# Variants of a minibinder against a Bacteroidaceae LHH domain-containing protein

The target was an LHH domain-containing protein from Bacteroidaceae.

Target sequence: METFRKKIQQMTGWSDTVVNAIQCEAEARIYIGAGLKETTVNGKPALIQPRIDPNYQMPEWWIKEHGEKWRGWTNSDLMGEGYPPHDENGDPYELHHIGQLTDSPLAELTWSQHREGENYAVLHTTEDYSDIDRRAFEKEKAAHWRARYQANM

Starting binder sequence: SEKELIIVKIKTLIEQIYFAYLELSESEGSEEYEEIKKRIEHYTKALGYKIMKYLYGVTDEQFDEWLKRN

In silico complex, binder last:
Amino acid sequence: METFRKKIQQMTGWSDTVVNAIQCEAEARIYIGAGLKETTVNGKPALIQPRIDPNYQMPEWWIKEHGEKWRGWTNSDLMGEGYPPHDENGDPYELHHIGQLTDSPLAELTWSQHREGENYAVLHTTEDYSDIDRRAFEKEKAAHWRARYQANM
Amino acid sequence: SEKELIIVKIKTLIEQIYFAYLELSESEGSEEYEEIKKRIEHYTKALGYKIMKYLYGVTDEQFDEWLKRN
Repeated sequence: METFRKKIQQMTGWSDTVVNAIQCEAEARIYIGAGLKETTVNGKPALIQPRIDPNYQMPEWWIKEHGEKWRGWTNSDLMGEGYPPHDENGDPYELHHIGQLTDSPLAELTWSQHREGENYAVLHTTEDYSDIDRRAFEKEKAAHWRARYQANM
Repeated sequence: SEKELIIVKIKTLIEQIYFAYLELSESEGSEEYEEIKKRIEHYTKALGYKIMKYLYGVTDEQFDEWLKRN
């Protein structure tokens, strides 16, 4: 606790549950650099984006890749159906389990915050081998976005 | 490049292991102690996998057989 976790907690005010799930300083710098704030989602701490634009509409390039059915959908519409909202570049936000730990808090990351530079490699040091866990995660993600919609988009 | 990102993963795993061992030394046989030990084992296996497969060309089958013996 006198290690990097104590420093992170002093800097951020994040709960023990969040701080204890973070497994290195490089990981913490990604979440801090993203400006994430802690809140409770579905009874559990999460690091969420400071703002998601509820009126953002699916961009043309997304519709081209994923179909005309998405034309006119807003971020609010998406979250109400359990789909991820999109960031200002038009990419869906991605949910990451902090520390790659089972049942750890989720962090909401833009595509860039999750994948650019060294970020993806820092966040994904271990392998996930379970198809059952993958399906459970898809349900967890949908429930996360529905709860965010209901609470205060 | 792909090789550079694998090296980043290796470096990050080494940091994860280092901090986990520091935490282990302070947990003294609590339930946290056993959880930290499991995490260290998990990271050590992941580190070995990346070193053997991506830097030395060992197949998945060869690596799995090595893990059963060690």

All structures and changes in binding described here were computed, not measured.

Round 1. The binder with leucine 13 changed to glycine and glutamate 23 to aspartate was predicted to fall far short of the starting design, which remained the parent sequence. In the binder's first helix, Leu13 had rested against target Thr125, and Glu23 had formed a salt bridge with target Arg5. The variant could not be placed reliably. Glycine removes a side chain and destabilizes helices, while aspartate shortens the acid's reach, so either edit could have been responsible.

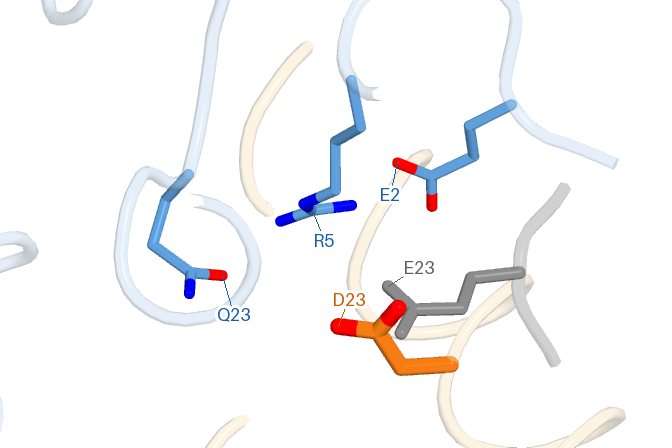
Glutamate 23 to aspartate near target Glu2, Arg5 and Gln23, with the old side chain gray, the new one orange and target residues blue. Only one of the repeated predictions is pictured each time, with dashes for its possible hydrogen bonds; only those that persist from model to model count as bonds in the text.

Round 2. On changing phenylalanine 19 to asparagine, predicted affinity increased. This first-helix position kept its contact with target Phe4, gave up target Glu25 and gained a hydrogen bond to the backbone of target Gln23. A small amide probably suited the available loop backbone better than an aromatic ring did. The variant became the parent sequence.

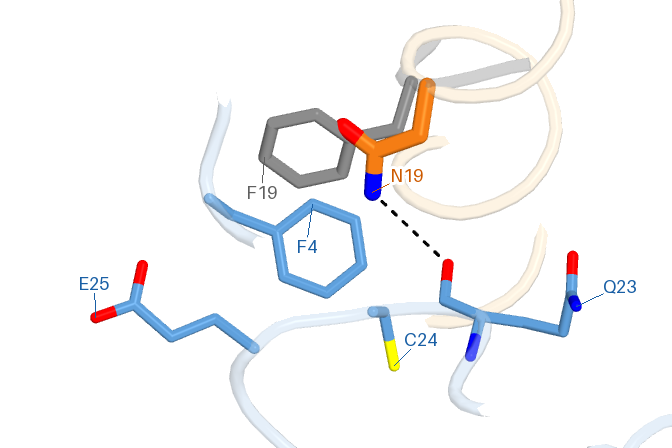
Phenylalanine 19 to asparagine, with target Phe4, Gln23, Cys24 and Glu25.

Round 3. With glutamate 15 and glutamine 16 both changed to tyrosine, the modelled grip loosened greatly. Both first-helix residues had touched target Cys24, with Glu15 hydrogen bonding to the backbone of target Glu25 and Gln16 to target Thr125. No dependable arrangement emerged for the variant, perhaps because adjacent rings were too bulky here.

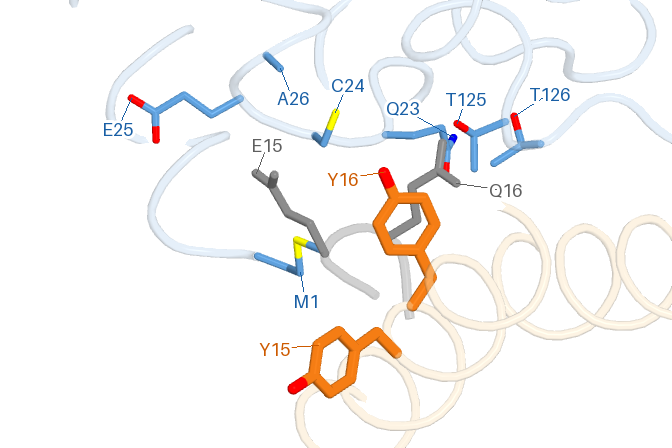
Glutamate 15 and glutamine 16 to tyrosine, near target Gln23, Cys24, Glu25 and Thr125.

Round 4. Our model estimated that leucine 22 to isoleucine, together with aspartate 60 to lysine, greatly boosted binding. Neither position had made lasting contact, and first-helix Ile22 still made none. Lys60, in the third helix, now lay against target Asp128 and Tyr129. The second helix engaged the same loop, with His42 and Lys45 meeting target Tyr129 and Tyr49 meeting target Asp128, although binder Lys50 lost its hydrogen bond to the backbone of target Thr125. Replacing a negative charge with a positive one beside an acidic loop was a plausible cause, but neither edit was tested alone. Both were carried forward.

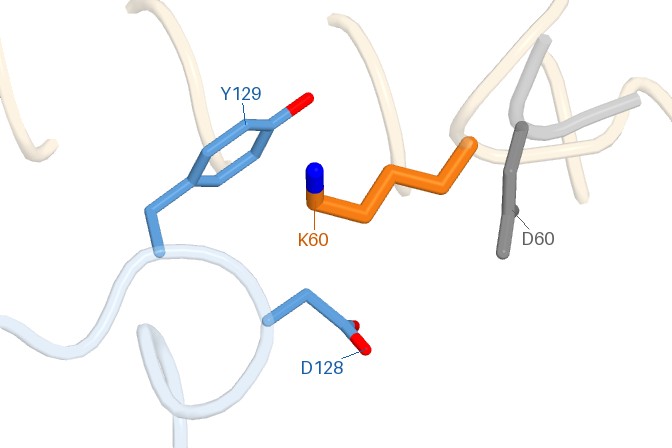
Aspartate 60 to lysine, with target Asp128 and Tyr129.

Round 5. The binder with alanine 46 changed to methionine and lysine 60 to proline was predicted to underperform the parent sequence by a wide margin. Met46, in the second helix, kept alanine's contact with target Thr126 and added Tyr129. Pro60 made a backbone hydrogen bond to target Tyr129 but lost contact with Asp128. Crowding, helix distortion or the missing charge may have outweighed the new contacts.

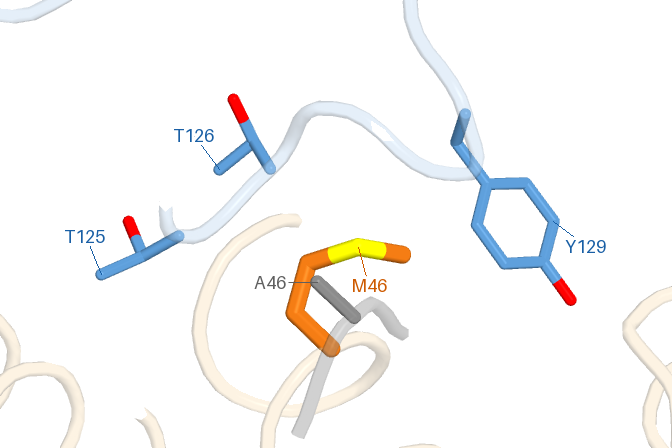
Alanine 46 to methionine, with target Thr125, Thr126 and Tyr129.

Round 6. When leucine 13 was changed to isoleucine, expected affinity decreased. Both side chains sat against target Thr125, so the contacts did not explain the loss. Isoleucine branches closer to the backbone and may have fitted the first helix less comfortably.

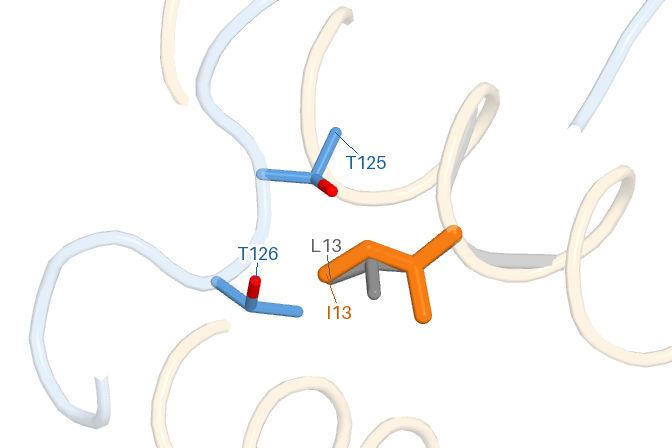
Leucine 13 to isoleucine, with target Thr125 and Thr126.

Round 7. With leucine 5 changed to proline and glutamine 16 to isoleucine, the computed grip loosened sharply. Position 5 only grazed the target in either form. Ile16 stayed against target Gln23 and Cys24 but lost glutamine's contact and hydrogen bond with Thr125. Binder Asn19 also lost its bond to the target backbone, and binder Lys9 a salt bridge to target Glu127, although binder Tyr43 gained contacts. Lost polar pairing and proline's strain on the first helix were both possible causes.

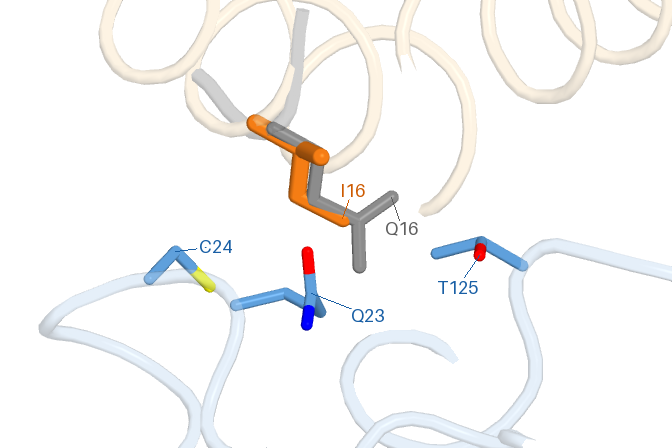
Glutamine 16 to isoleucine, with target Gln23, Cys24 and Thr125.

Round 8. Our model estimated that leucine 13 to proline, combined with glutamate 15 to lysine, severely diminished binding, and the binder's position became uncertain. Lysine might have relieved the repulsion between binder Glu15 and target Glu25. Any such benefit was probably overwhelmed by a proline within the first helix, where Leu13 had met target Thr125.

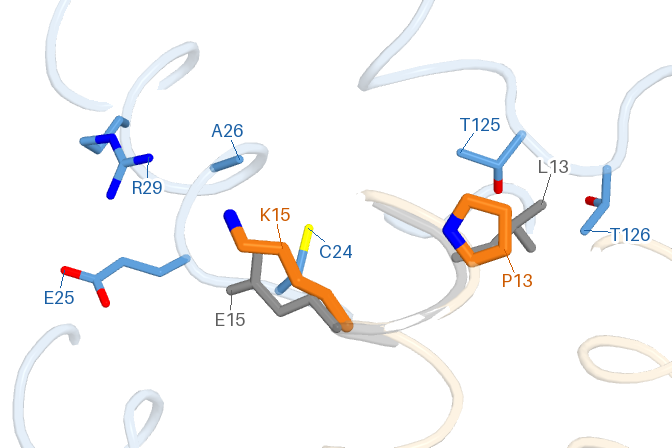
Leucine 13 to proline and glutamate 15 to lysine, overlaid on the parent's pose near target Cys24, Glu25, Arg29 and Thr125.

Round 9. The binder with lysine 9 changed to leucine and asparagine 19 to valine underperformed the parent sequence in the prediction. Lys9 had touched target Ala121, bonded to the His124 backbone and paired with Glu127, whereas Leu9 met only target Thr125. Val19 retained target Phe4 but lost the hydrogen bond to the Gln23 backbone, and binder Lys50 also lost its salt bridge to target Glu127. Nonpolar contact apparently did not compensate for these polar interactions.

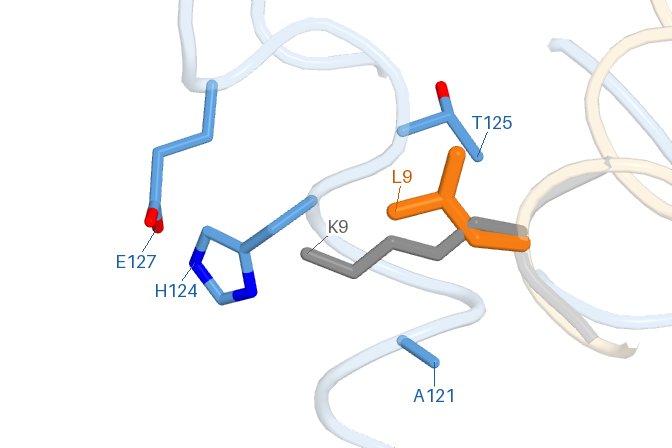
Lysine 9 to leucine, with target Ala121, His124, Thr125 and Glu127.

Round 10. After glutamate 15 to valine and lysine 50 to serine, predicted affinity stayed about the same, and the parent sequence was kept. Val15 merely brushed target Cys24, giving up both the backbone hydrogen bond and the like-charge encounter at target Glu25, effects that may have cancelled. Ser50 lost the salt bridges to target Glu127 and Asp128, which suggested that these were dispensable.

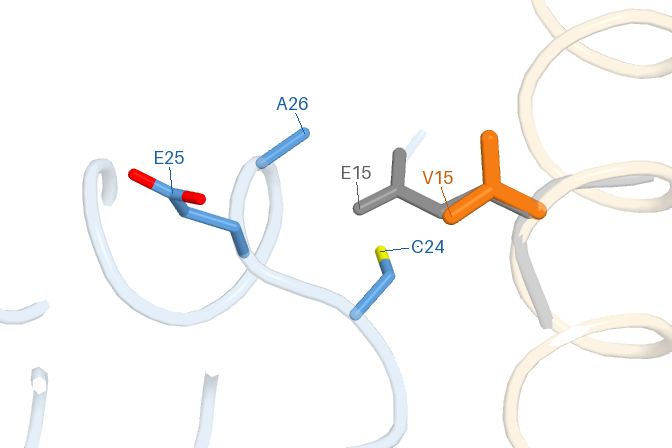
Glutamate 15 to valine, with target Cys24, Glu25 and Ala26.

Round 11. With glutamate 15 changed to methionine and lysine 60 to asparagine, the modelled grip became much looser. Met15, like valine before it, made only faint contact with target Cys24. Asn60 hydrogen bonded to target Asp128, but both it and binder Asp64 lost hold of target Tyr129. Because a similar loss at position 15 had been tolerated in round 10, the third-helix edit was the likelier cause, though it was not isolated.

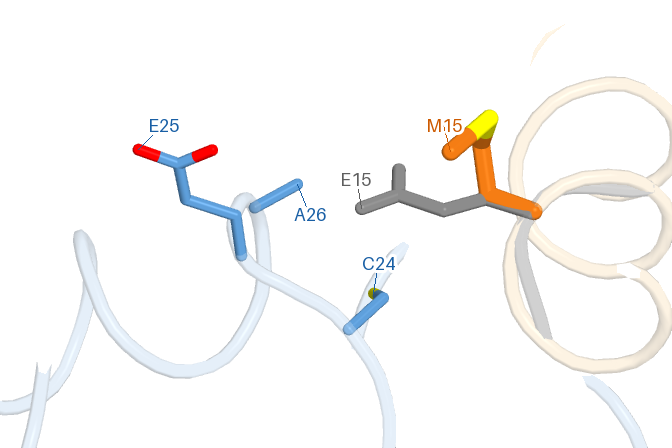
Glutamate 15 to methionine, with target Cys24, Glu25 and Ala26.

Round 12. Our model estimated that histidine 42 to threonine and lysine 50 to asparagine, both in the second helix, together boosted binding. Thr42 stayed against target Thr126 but released Tyr129, which binder Ala46 now touched. Asn50 gave up the salt bridges to target Glu127 and Asp128 and only skimmed Thr125, while binder Lys9 lost its bond to the target His124 backbone. These contacts offered no clear explanation, although smaller side chains may have let the loop settle better. Both edits entered the parent sequence.

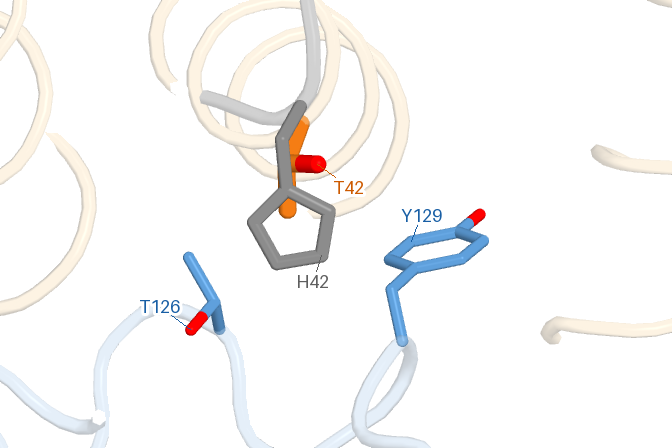
Histidine 42 to threonine, with target Thr126 and Tyr129.

Round 13. The binder with leucine 5 changed to alanine and lysine 45 to leucine was predicted to roughly match the parent sequence, and was not adopted. Leu5 had lightly touched target Gly117, Glu118 and Ala121, and Ala5 reached only the last. Leu45 lay against target Tyr129 as lysine had, suggesting that this contact needed a hydrocarbon chain more than a charge.

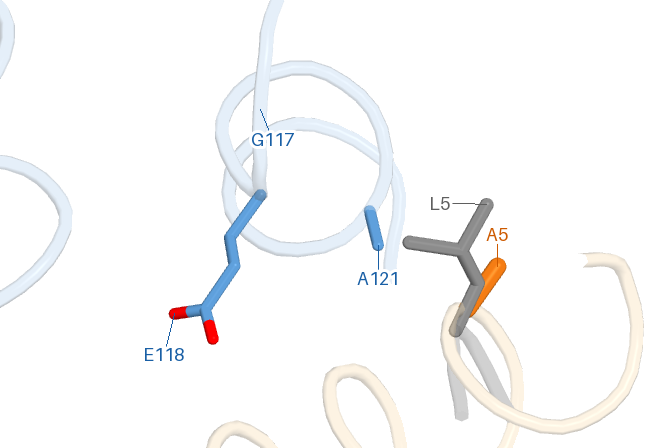
Leucine 5 to alanine, with target Gly117, Glu118 and Ala121.

Round 14. On changing glutamate 15 to proline and alanine 46 to arginine, expected affinity fell steeply, and no trustworthy complex was obtained. Proline could have disrupted the first helix beside target Cys24 and Glu25. Arginine, like methionine in round 5, may have been too large for the space alanine occupied against target Thr126 and Tyr129.

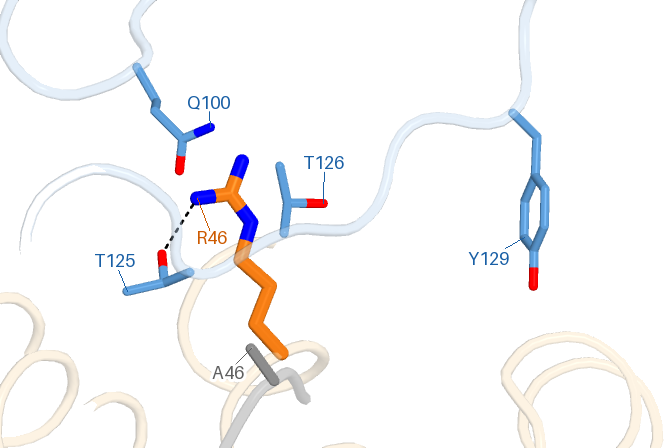
Alanine 46 to arginine, with target Gln100, Thr125, Thr126 and Tyr129.

Round 15. With alanine 46 changed to serine and tyrosine 49 to leucine, the computed grip neither tightened nor loosened appreciably. Ser46 kept alanine's contacts and added a hydrogen bond to the backbone of target Thr125. Leu49 covered target Asp128 and Tyr129 as tyrosine had, and binder Lys53 gained a salt bridge to target Asp128. The added bonds brought no evident advantage, and the parent sequence stood.

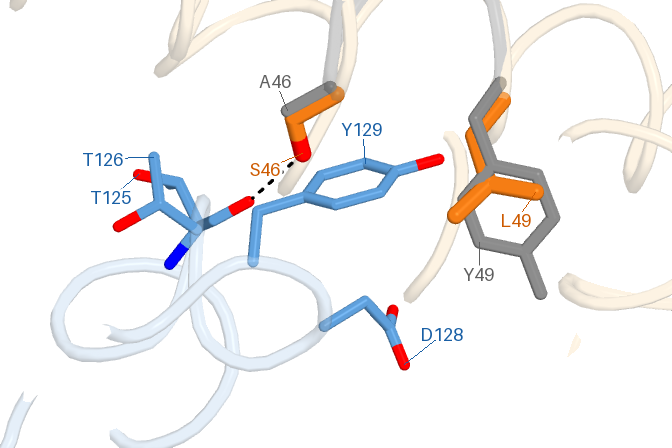
Alanine 46 to serine and tyrosine 49 to leucine, with target Thr125, Thr126, Asp128 and Tyr129.

Round 16. Our model estimated that tyrosine 49 to lysine diminished binding. The second-helix tyrosine had leaned on target Asp128 and Tyr129, but lysine found no stable partner, and binder Lys9 lost its salt bridge to target Glu127. Despite the nearby acids, this position seemed to favor a broad packing surface over a flexible positive charge.

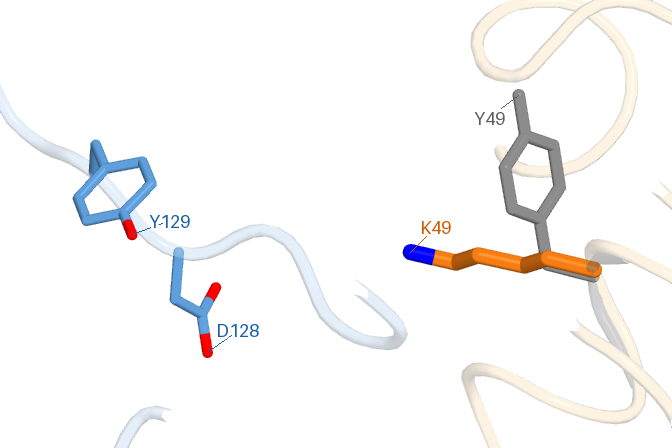
Tyrosine 49 to lysine, with target Asp128 and Tyr129.

Round 17. The binder with leucine 13 changed to tyrosine was predicted to bind far more weakly than the parent sequence. Tyr13 kept the contact with target Thr125 and added a hydrogen bond to its backbone. However, binder Lys9 lost its salt bridge to target Glu127, and binder Ala46 parted from target Thr126. The larger ring probably disturbed the seating of this loop.

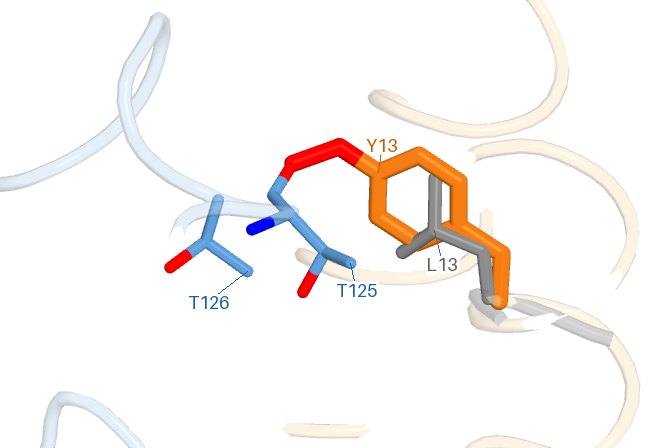
Leucine 13 to tyrosine, with target Thr125 and Thr126.

Round 18. After lysine 60 to histidine and aspartate 64 to tyrosine, predicted affinity decreased greatly. In the third helix, Lys60 had contacted target Asp128 and Tyr129, and Asp64 had hydrogen bonded to that tyrosine. The variant had no well-defined placement, so lost charge and added bulk were only possible explanations.

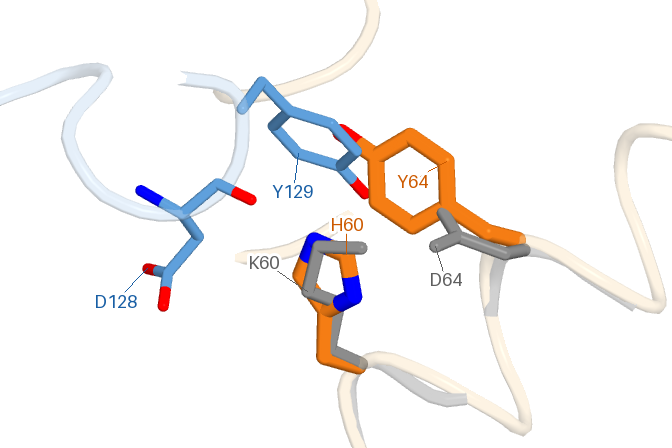
Lysine 60 to histidine and aspartate 64 to tyrosine, overlaid on the parent's pose beside target Asp128 and Tyr129.

The best design overall was that of round 12, which had a confidently modelled interface and was predicted to bind far better than the start. It carried phenylalanine 19 to asparagine, leucine 22 to isoleucine, histidine 42 to threonine, lysine 50 to asparagine and aspartate 60 to lysine.

Final binder sequence: SEKELIIVKIKTLIEQIYNAYIELSESEGSEEYEEIKKRIETYTKALGYNIMKYLYGVTKEQFDEWLKRN

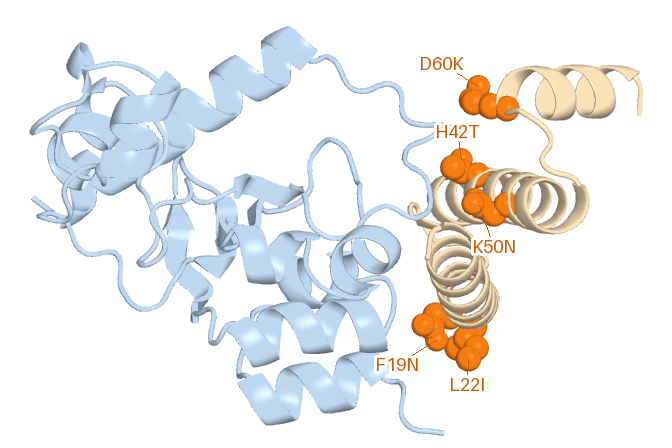
The whole final complex, with the target pale blue, the binder pale orange and side chains that differ from the start as orange spheres.

The predictions favored a binder that held the target loop from Thr125 to Tyr129 with all three helices. On the binder's first helix, they preferred leucine at 13 over isoleucine or tyrosine, and a hydrogen-bonding asparagine at 19. Paired edits gave less direct support for the polar contacts of binder Lys9, Gln16 and Glu23 with target Glu127, Thr125 and Arg5, respectively. Binder Val8, Thr12, Arg39 and Tyr43 also lined the interface but were never varied.

On the second helix, the predictions favored a small residue at 46, an aromatic or aliphatic surface at 49, and threonine at 42 together with asparagine at 50. On the third, they favored Lys60 and Asp64 facing target Asp128 and Tyr129, again on the evidence of paired edits. Features to avoid, judging by the variants predicted to be weaker, were proline or glycine within the helices, bulky replacements at binder positions 13, 16 and 46, lysine at 49 and the loss of lysine at 60. An extra hydrogen bond or salt bridge did not by itself ensure better predicted binding.